The target is CutA, a divalent-cation tolerance protein from Campylobacterales, and the binder is a helical minibinder of 93 residues.

Target sequence: MALVVLSTAPNKKEAKRLAKKLCKRRLAACVQTHKIQSYYHWQGAICAESEIALSIKTRKKHYKKIRKFLRSHHSYEVPQILAFTPCKIEKHYKKWLKKL

Starting binder: DQELIRAIRRVIRRMREAMARLKARLAAQEGSHASPELERLAAQLQRLLDQLYDDFEKVVDGESPEVVELRKEIRRAADEGRRLISVVDQLNQ

Structure prediction before any mutation:
Amino acid sequence: MALVVLSTAPNKKEAKRLAKKLCKRRLAACVQTHKIQSYYHWQGAICAESEIALSIKTRKKHYKKIRKFLRSHHSYEVPQILAFTPCKIEKHYKKWLKKL
Amino acid sequence: DQELIRAIRRVIRRMREAMARLKARLAAQEGSHASPELERLAAQLQRLLDQLYDDFEKVVDGESPEVVELRKEIRRAADEGRRLISVVDQLNQ
Repeated sequence: MALVVLSTAPNKKEAKRLAKKLCKRRLAACVQTHKIQSYYHWQGAICAESEIALSIKTRKKHYKKIRKFLRSHHSYEVPQILAFTPCKIEKHYKKWLKKL
Repeated sequence: DQELIRAIRRVIRRMREAMARLKARLAAQEGSHASPELERLAAQLQRLLDQLYDDFEKVVDGESPEVVELRKEIRRAADEGRRLISVVDQLNQ
């Protein structure tokens, strides 16, 4: 079963390190990254910062290892880790992902 | 490597000192625009934050209890530092 895991990183260097390690360890079939602007509350104020979003294409069976990896290799104390199941997957892409 | 750990702890100490000075200036800040001094402190904090992220990468794979604790110290300092920089940046919006 396919899974998409969303996370973030503070800069391109860390995002690249996380993405490459996830792929090398075969925990992800693909990791896509892009620049984002994040807004959130912190101690009574609105924080705004540039980050790198990571979109991790994987299988449900790898989630626990991905969570453990992200928790241990992220420079954030509480990194974003959100998992979603796609409702539909194009059949050729699904076949490719199952090789993971 | 004890020399690497000591070097990183020195960066963390400088980071905490800069954050303390920045917090004090924020508490005394009047008006909606950051003073030149507050902006200089934020810039200094940004340089230390960048170094701390680079340092995190040097120790990310370490397994010793001392390195594990060092990573926690880095995360806490970096988390607070990046947020304080954001607060200063928002004053100029």

The target site has three parts. One is a helical face bearing Lys13, Arg17 and Lys21. Another runs from Ser72 to Glu77, where a helix ends in a loop, with Pro10 nearby. The third is a set of strands carrying Tyr39, Tyr40, Trp42 and Ala45 to Glu49. The binder's second helix and the loop after it face the first two parts, while its third helix spans the last two.

Every structure and binding outcome here is computed, and none is measured. Each step is compared with the parent sequence, the best design so far, and its substitutions are carried forward only if they improve on it.

Engineered into the starting binder, Val60Lys/Arg75Asn/Arg76Leu is predicted to loosen binding greatly. In the parent, Val60 rests on target His73, Arg76 grazes target Glu77, and Arg75 hydrogen-bonds to the backbone of target Ser72 and His74. Asparagine is probably too short for those bonds, but the variant cannot be placed reliably on the target, and no single substitution can be blamed.

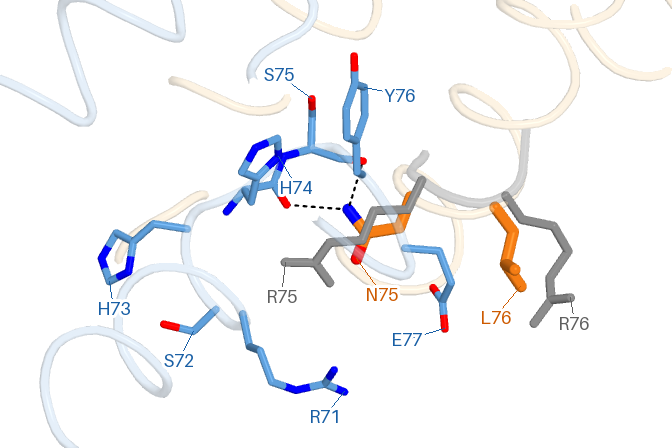
Arg75Asn and Arg76Leu beside target Arg71 to Glu77, with old side chains in gray, new ones in orange and target residues in blue. Throughout, dashed lines are the polar contacts of just the one model drawn; the description keeps to bonds found in a majority of the models.

After Tyr53Arg, the binder shows a large loss in predicted affinity. Tyr53, in the second helix, lies against target Pro10 and Ser75, and with arginine no dependable complex emerges. Aromatic rings pack well on proline, and a flexible, charged chain is presumably a poor replacement.

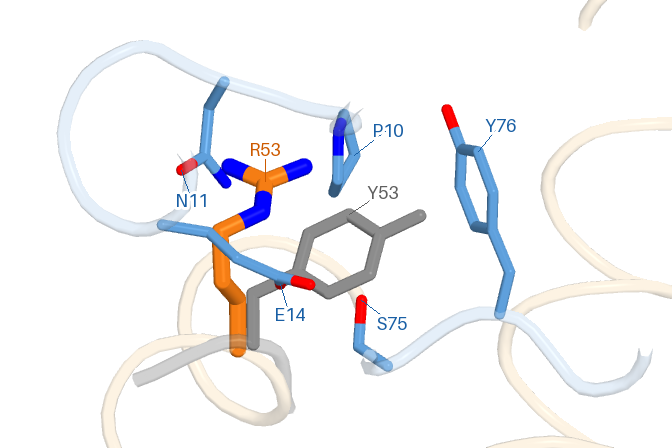
Tyr53Arg near target Pro10 and Ser75, overlaid on the parent's pose.

Glu57Lys/Arg82Lys/Arg83Leu yields a binder expected to grip far less firmly, with no clear docking position. The parent's Glu57 lies against target Lys13 and Arg17, Arg82 forms a salt bridge with target Glu49, and Arg83 hydrogen-bonds to target Tyr40 while packing on Trp42 and Cys47. Lysine at 57 could be repelled by its positive neighbors, and leucine cannot make the hydrogen bond, but these effects are not separated.

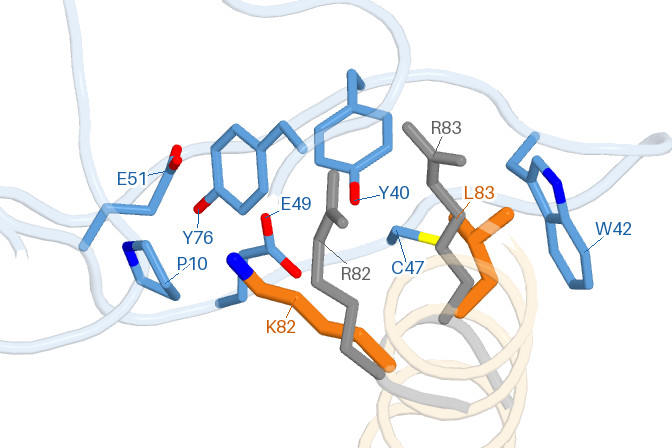
Arg83Leu and Arg82Lys near target Tyr40, Trp42 and Glu49, overlaid on the parent's pose.

The sequence containing Asp54Glu/Glu57Leu/Arg83Leu is predicted to bind much more loosely. Asp54 pairs with target Lys13, and glutamate keeps that charge on a longer chain, while the leucines remove charges at 57 and 83. The binding geometry is unresolved. Arg83Leu is shared with the previous step, which makes it a suspect without isolating it.

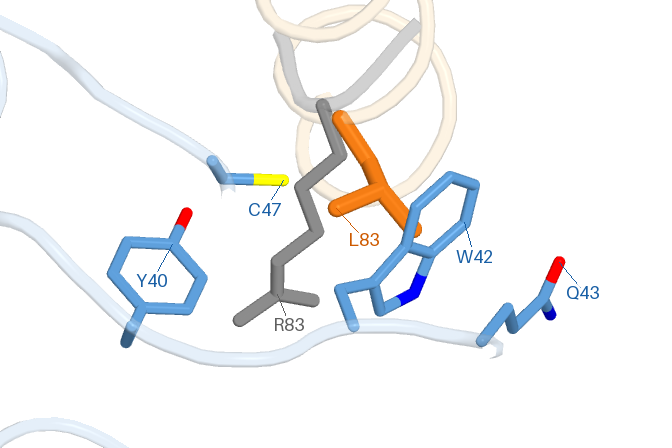
Arg83Leu near target Tyr40, Trp42 and Cys47, superposed on the parent's pose.

Introduced into the parent, Ala20Lys/Arg75Lys/Arg83His sharply weakens modelled binding and leaves no trustworthy complex. Ala20, in the first helix, has no stable contact with the target. The two arginines do, and their shorter replacements may fail to reach the target's Ser72 to His74 backbone and Tyr40.

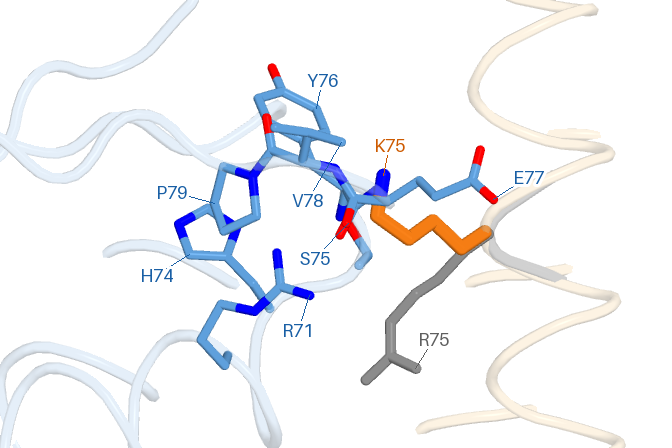
Arg75Lys beside target His74 to Glu77, superposed on the parent's pose.

After Arg83Phe, predicted affinity falls. The new ring still packs on target Tyr40 and Trp42, but it gives up the hydrogen bond to Tyr40 and the contact with Cys47. Elsewhere, binder Glu80 leaves target Trp42 and Asp61 loses its hydrogen bond to target His73, although Val60 gains target Arg17. Aromatic packing alone seems not to replace arginine's reach and polar tip.

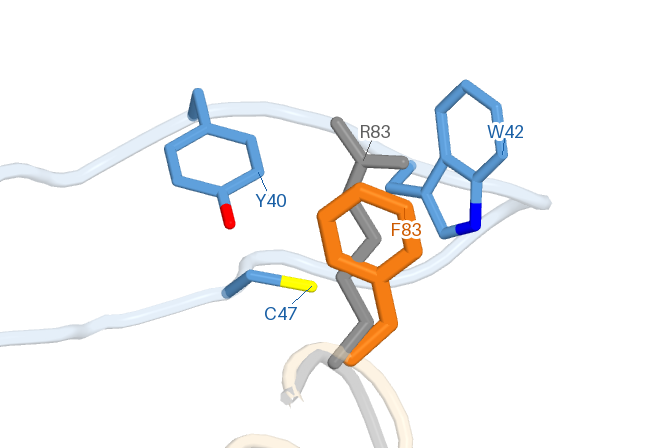
Arg83Phe with target Tyr40, Trp42 and Cys47.

Arg75Lys on its own yields a binder predicted to grip less firmly. Lysine keeps the positive charge and still lies along target Ser75, Tyr76 and Glu77, but the hydrogen bonds to the Ser72 and His74 backbone vanish. Arginine's broad guanidinium group can donate to several carbonyls at once, which is probably what this helix end needs.

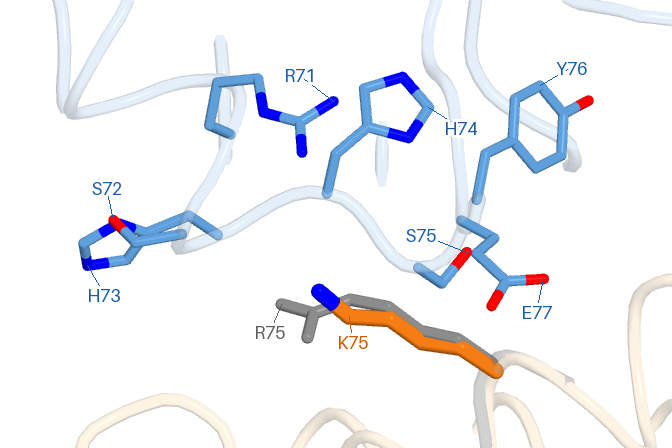
Arg75Lys with target Arg71 to Glu77.

The sequence containing Phe56Asn/Glu57Phe/Arg82Lys binds far more loosely in the prediction, and its placement is uncertain. The parent's Phe56 covers target His73, His74 and Ser75. Trading that ring for a small amide plausibly costs packing, though the bulk added beside target Arg17 or the shortened partner for target Glu49 could also contribute.

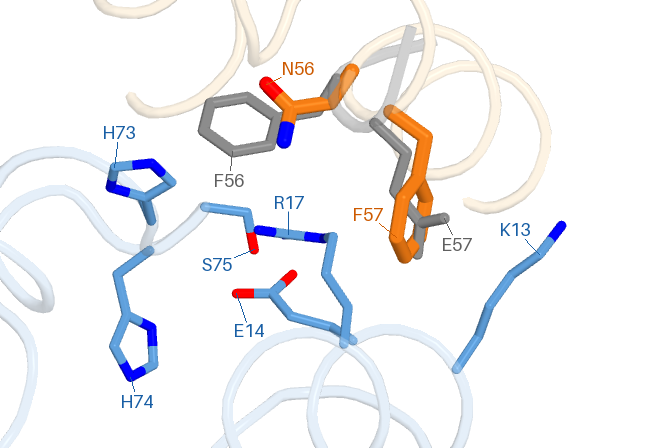
Phe56Asn and Glu57Phe near target Arg17 and His73 to Ser75, laid onto the parent's pose.

Built into the parent, Phe56Leu/Val60Leu/Arg71Lys is expected to loosen binding. Leu56 touches only target Ser75, having lost both histidines, while Leu60 stays on target His73 and Lys71 gives up a faint contact with target Ser72. Binder Asp61 also loses its links to target Lys21 and His73. Leucine may be a poor stand-in for the flat ring at 56, but its share of the loss is unknown.

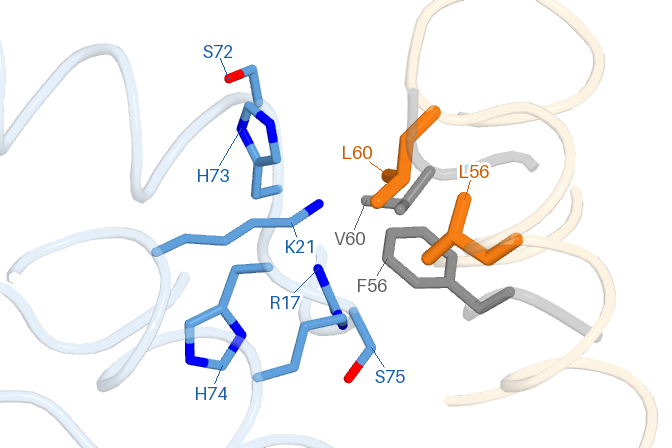
Phe56Leu and Val60Leu with target Arg17, Lys21 and Ser72 to Ser75.

After Glu57Gln, the binder shows a large drop in computed affinity and has no well-defined position on the target. Glutamine keeps glutamate's shape but removes a negative charge beside target Lys13 and Arg17. Charge is a tempting explanation, yet there are no new contacts to confirm it.

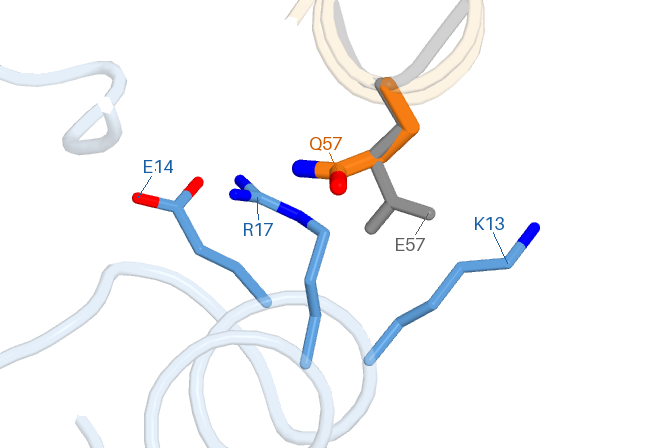
Glu57Gln near target Lys13, Glu14 and Arg17, laid onto the parent's pose.

Glu57Leu/Val60His/Arg82Ala yields a binder whose predicted grip is far weaker. Alanine cannot keep the salt bridge from position 82 to target Glu49, histidine puts a larger, polar group beside target His73, and leucine faces the charged target helix. Without a credible complex, the cause remains open.

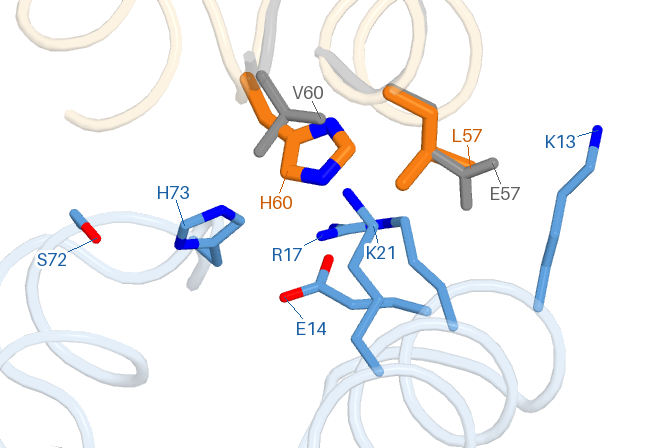
Val60His and Glu57Leu near target Lys13, Arg17 and His73, overlaid on the parent's pose.

The sequence containing Ala20Lys/Ser86Ala/Asp89Gln is predicted to bind more tightly, and it becomes the parent sequence. Lys20 stays clear of the interface. Like the serine before it, Ala86 packs on target Cys47 and bonds to the Ala48 backbone, now through its own backbone. Gln89 brushes target Ala48, where aspartate made no lasting contact.

Binder Val87 also gains target Ala45, Val60 gains target Arg17, and Arg82 packs on target Glu49, while Asp61 loses its bond to target His73 and Arg83 leaves target Cys47. A small, helix-favoring alanine may let the third helix settle against the strand, but the credit belongs to the three substitutions together.

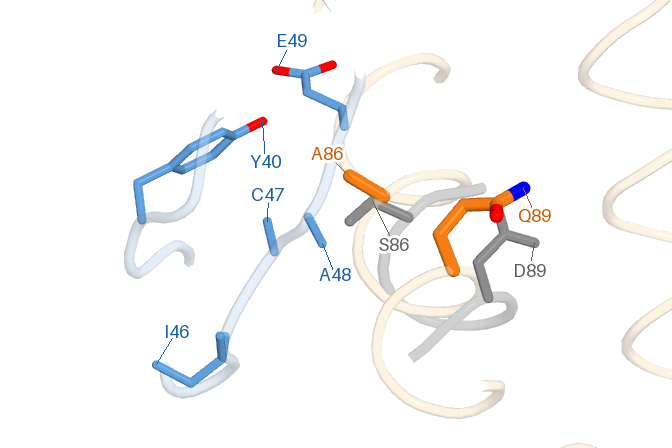
Ser86Ala and Asp89Gln with target Tyr40 and Ile46 to Glu49.

Engineered into this new parent, Arg82His greatly loosens predicted binding, leaving no reliable complex. Arg82 packs on target Tyr76 and forms a salt bridge with target Glu49, linking the loop to the strands. Histidine is shorter and mostly neutral, so it probably cannot do both jobs.

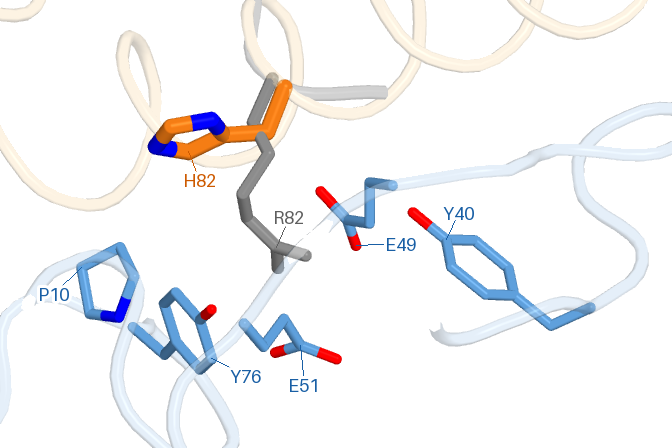
Arg82His near target Glu49 and Tyr76, overlaid on the parent's pose.

After Arg83Val, the binder shows a large loss in expected affinity. Valine touches target Trp42 but no longer reaches Tyr40. Binder Glu80 and Leu84 also come off Trp42, and Ala86 loses its backbone bond to target Ala48. A short, branched residue here appears to unsettle a whole stretch of the third helix.

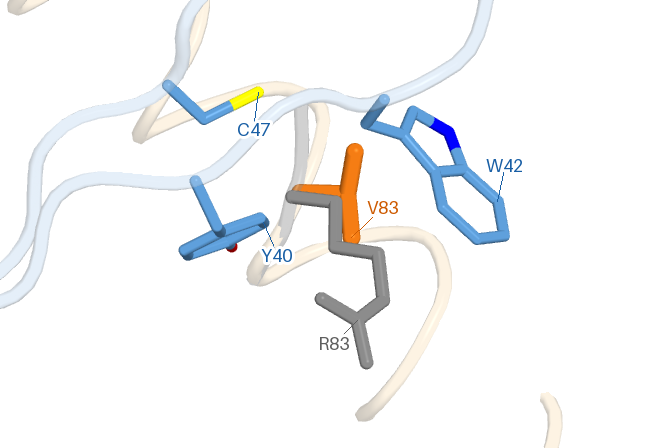
Arg83Val with target Tyr40, Trp42 and Cys47.

Glu57Ala yields a binder predicted to grip about as firmly as the parent, which is retained. In this parent, Glu57 forms a salt bridge with target Arg17 but also sits near the like-charged target Glu14. Alanine only grazes Arg17, and binder Val60 loses its contact there. Losing an attraction and a repulsion together may cancel out. The charge is therefore dispensable here, and the contacts do not explain why glutamine fared so badly in the earlier parent.

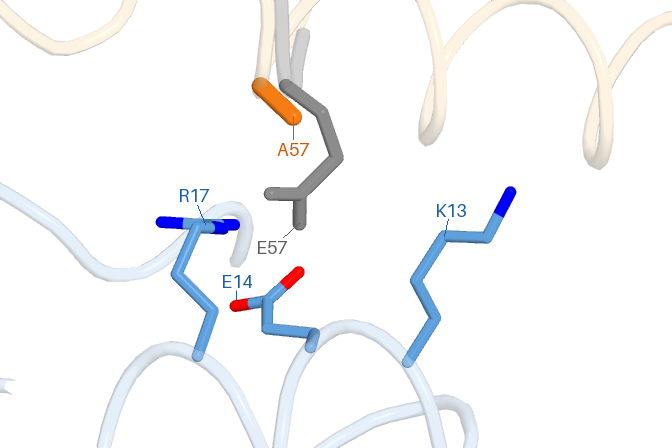
Glu57Ala with target Lys13, Glu14 and Arg17.

The sequence containing Asp61Glu/Glu80Leu/Arg83Glu is modelled as binding much more loosely. Glu61 keeps the salt bridge to target Lys21, whereas Leu80 makes only glancing contact with target Trp42. Glu83 packs on and hydrogen-bonds to Trp42 but loses target Tyr40. The result fits a need for arginine at 83, though that substitution is not isolated.

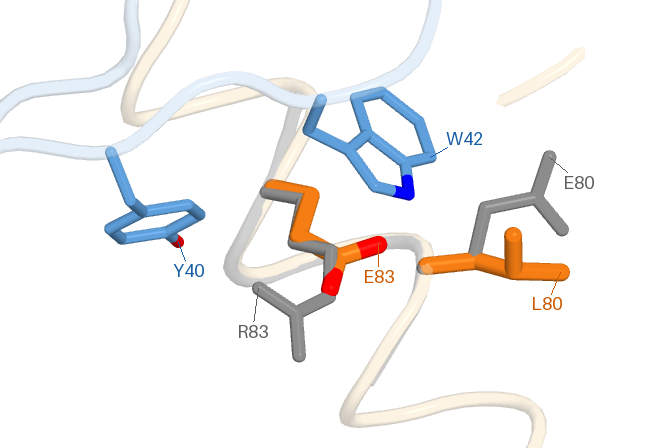
Arg83Glu and Glu80Leu with target Tyr40 and Trp42.

Introduced into the parent, Gln90Trp is predicted to tighten binding, and it is carried forward. Gln90, near the end of the third helix, packs on target Ile46 and Ala48. Tryptophan keeps those contacts and extends to target Tyr39 and Cys47. Its broad ring likely buries more of this largely nonpolar strand surface.

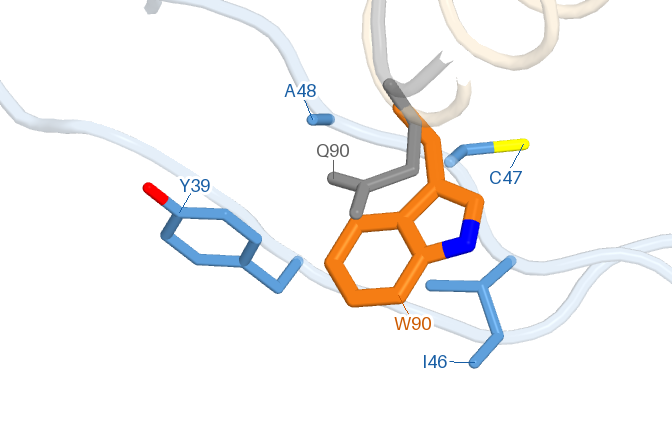
Gln90Trp with target Tyr39, Ile46, Cys47 and Ala48.

After Phe56Ser, computed affinity falls far below that of the Trp90 parent. Serine makes no lasting contact where the ring covered target His73 to Ser75, and binder Glu57 and Val60 lose their packing on target Arg17. New hydrogen bonds from binder Arg82 and Arg83 to target Tyr40 do not compensate. As the leucine and asparagine variants hinted, this position seems to need a large, flat side chain.

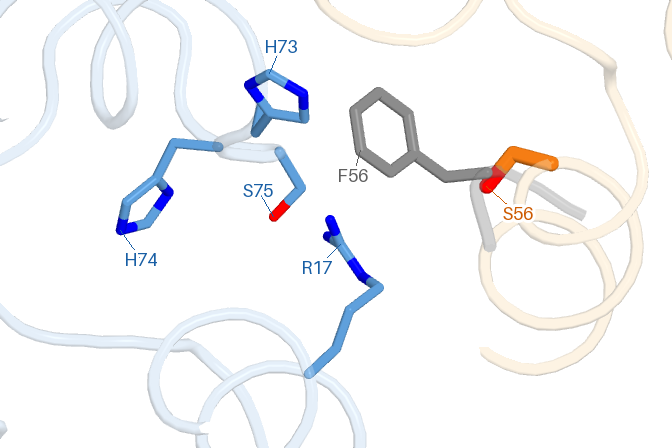
Phe56Ser with target Arg17 and His73 to Ser75.

Tyr53Ile yields a binder expected to grip far less firmly. Isoleucine keeps target Pro10 but loses Ser75. Binder Asp79 loses its hydrogen bond to the target Glu77 backbone and Val60 leaves target Arg17, although Arg75 and Arg83 gain hydrogen bonds. Taken with Tyr53Arg, this suggests that neither length nor hydrophobicity replaces a ring spanning both target loops.

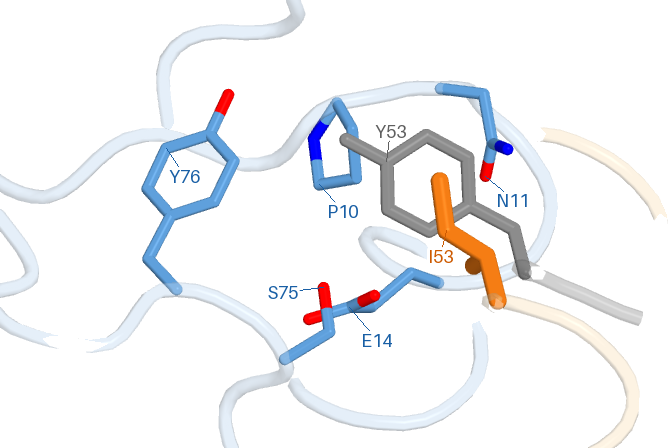
Tyr53Ile with target Pro10, Asn11, Glu14, Ser75 and Tyr76.

The best design overall carries Ala20Lys/Ser86Ala/Asp89Gln/Gln90Trp. It has a confidently modelled interface and is predicted to bind far better than the starting binder.

Final binder: DQELIRAIRRVIRRMREAMKRLKARLAAQEGSHASPELERLAAQLQRLLDQLYDDFEKVVDGESPEVVELRKEIRRAADEGRRLIAVVQWLNQ

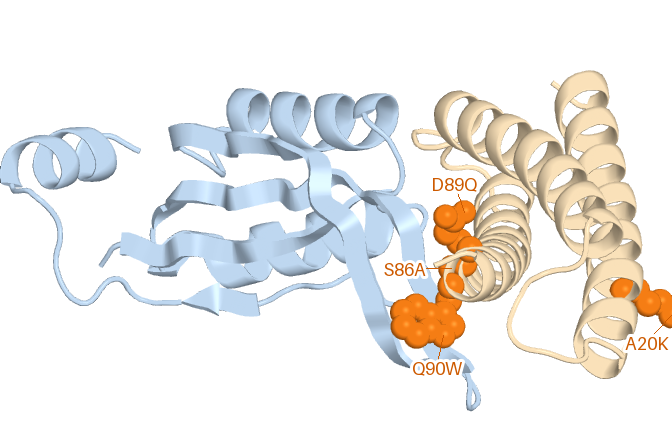
The whole final complex, with the target in pale blue, the binder in pale orange and the side chains that differ from the start as orange spheres.

For this target, the predictions favor aromatic rings at three binder positions: Tyr53 across target Pro10 and Ser75, Phe56 over target His73 to Ser75, and Trp90 on target Tyr39 and Ile46 to Ala48. They also favor three arginines on the third helix: Arg75 for the backbone of target Ser72 and His74, Arg82 for target Glu49 and Tyr76, and Arg83 for target Tyr40 and Trp42. Ala86 and Gln89 suit the strand edge, though they are supported only as a group with Lys20. Asp54 and Asp61 complement target Lys13 and Lys21 but are never tested alone, and position 57 accepts alanine in one parent while rejecting glutamine in another.

The predictions argue against replacing the rings at 53 and 56 with smaller or nonaromatic side chains, and against exchanging the three arginines, even for lysine at 75. They favor keeping that core and extending the packing along the target's strands.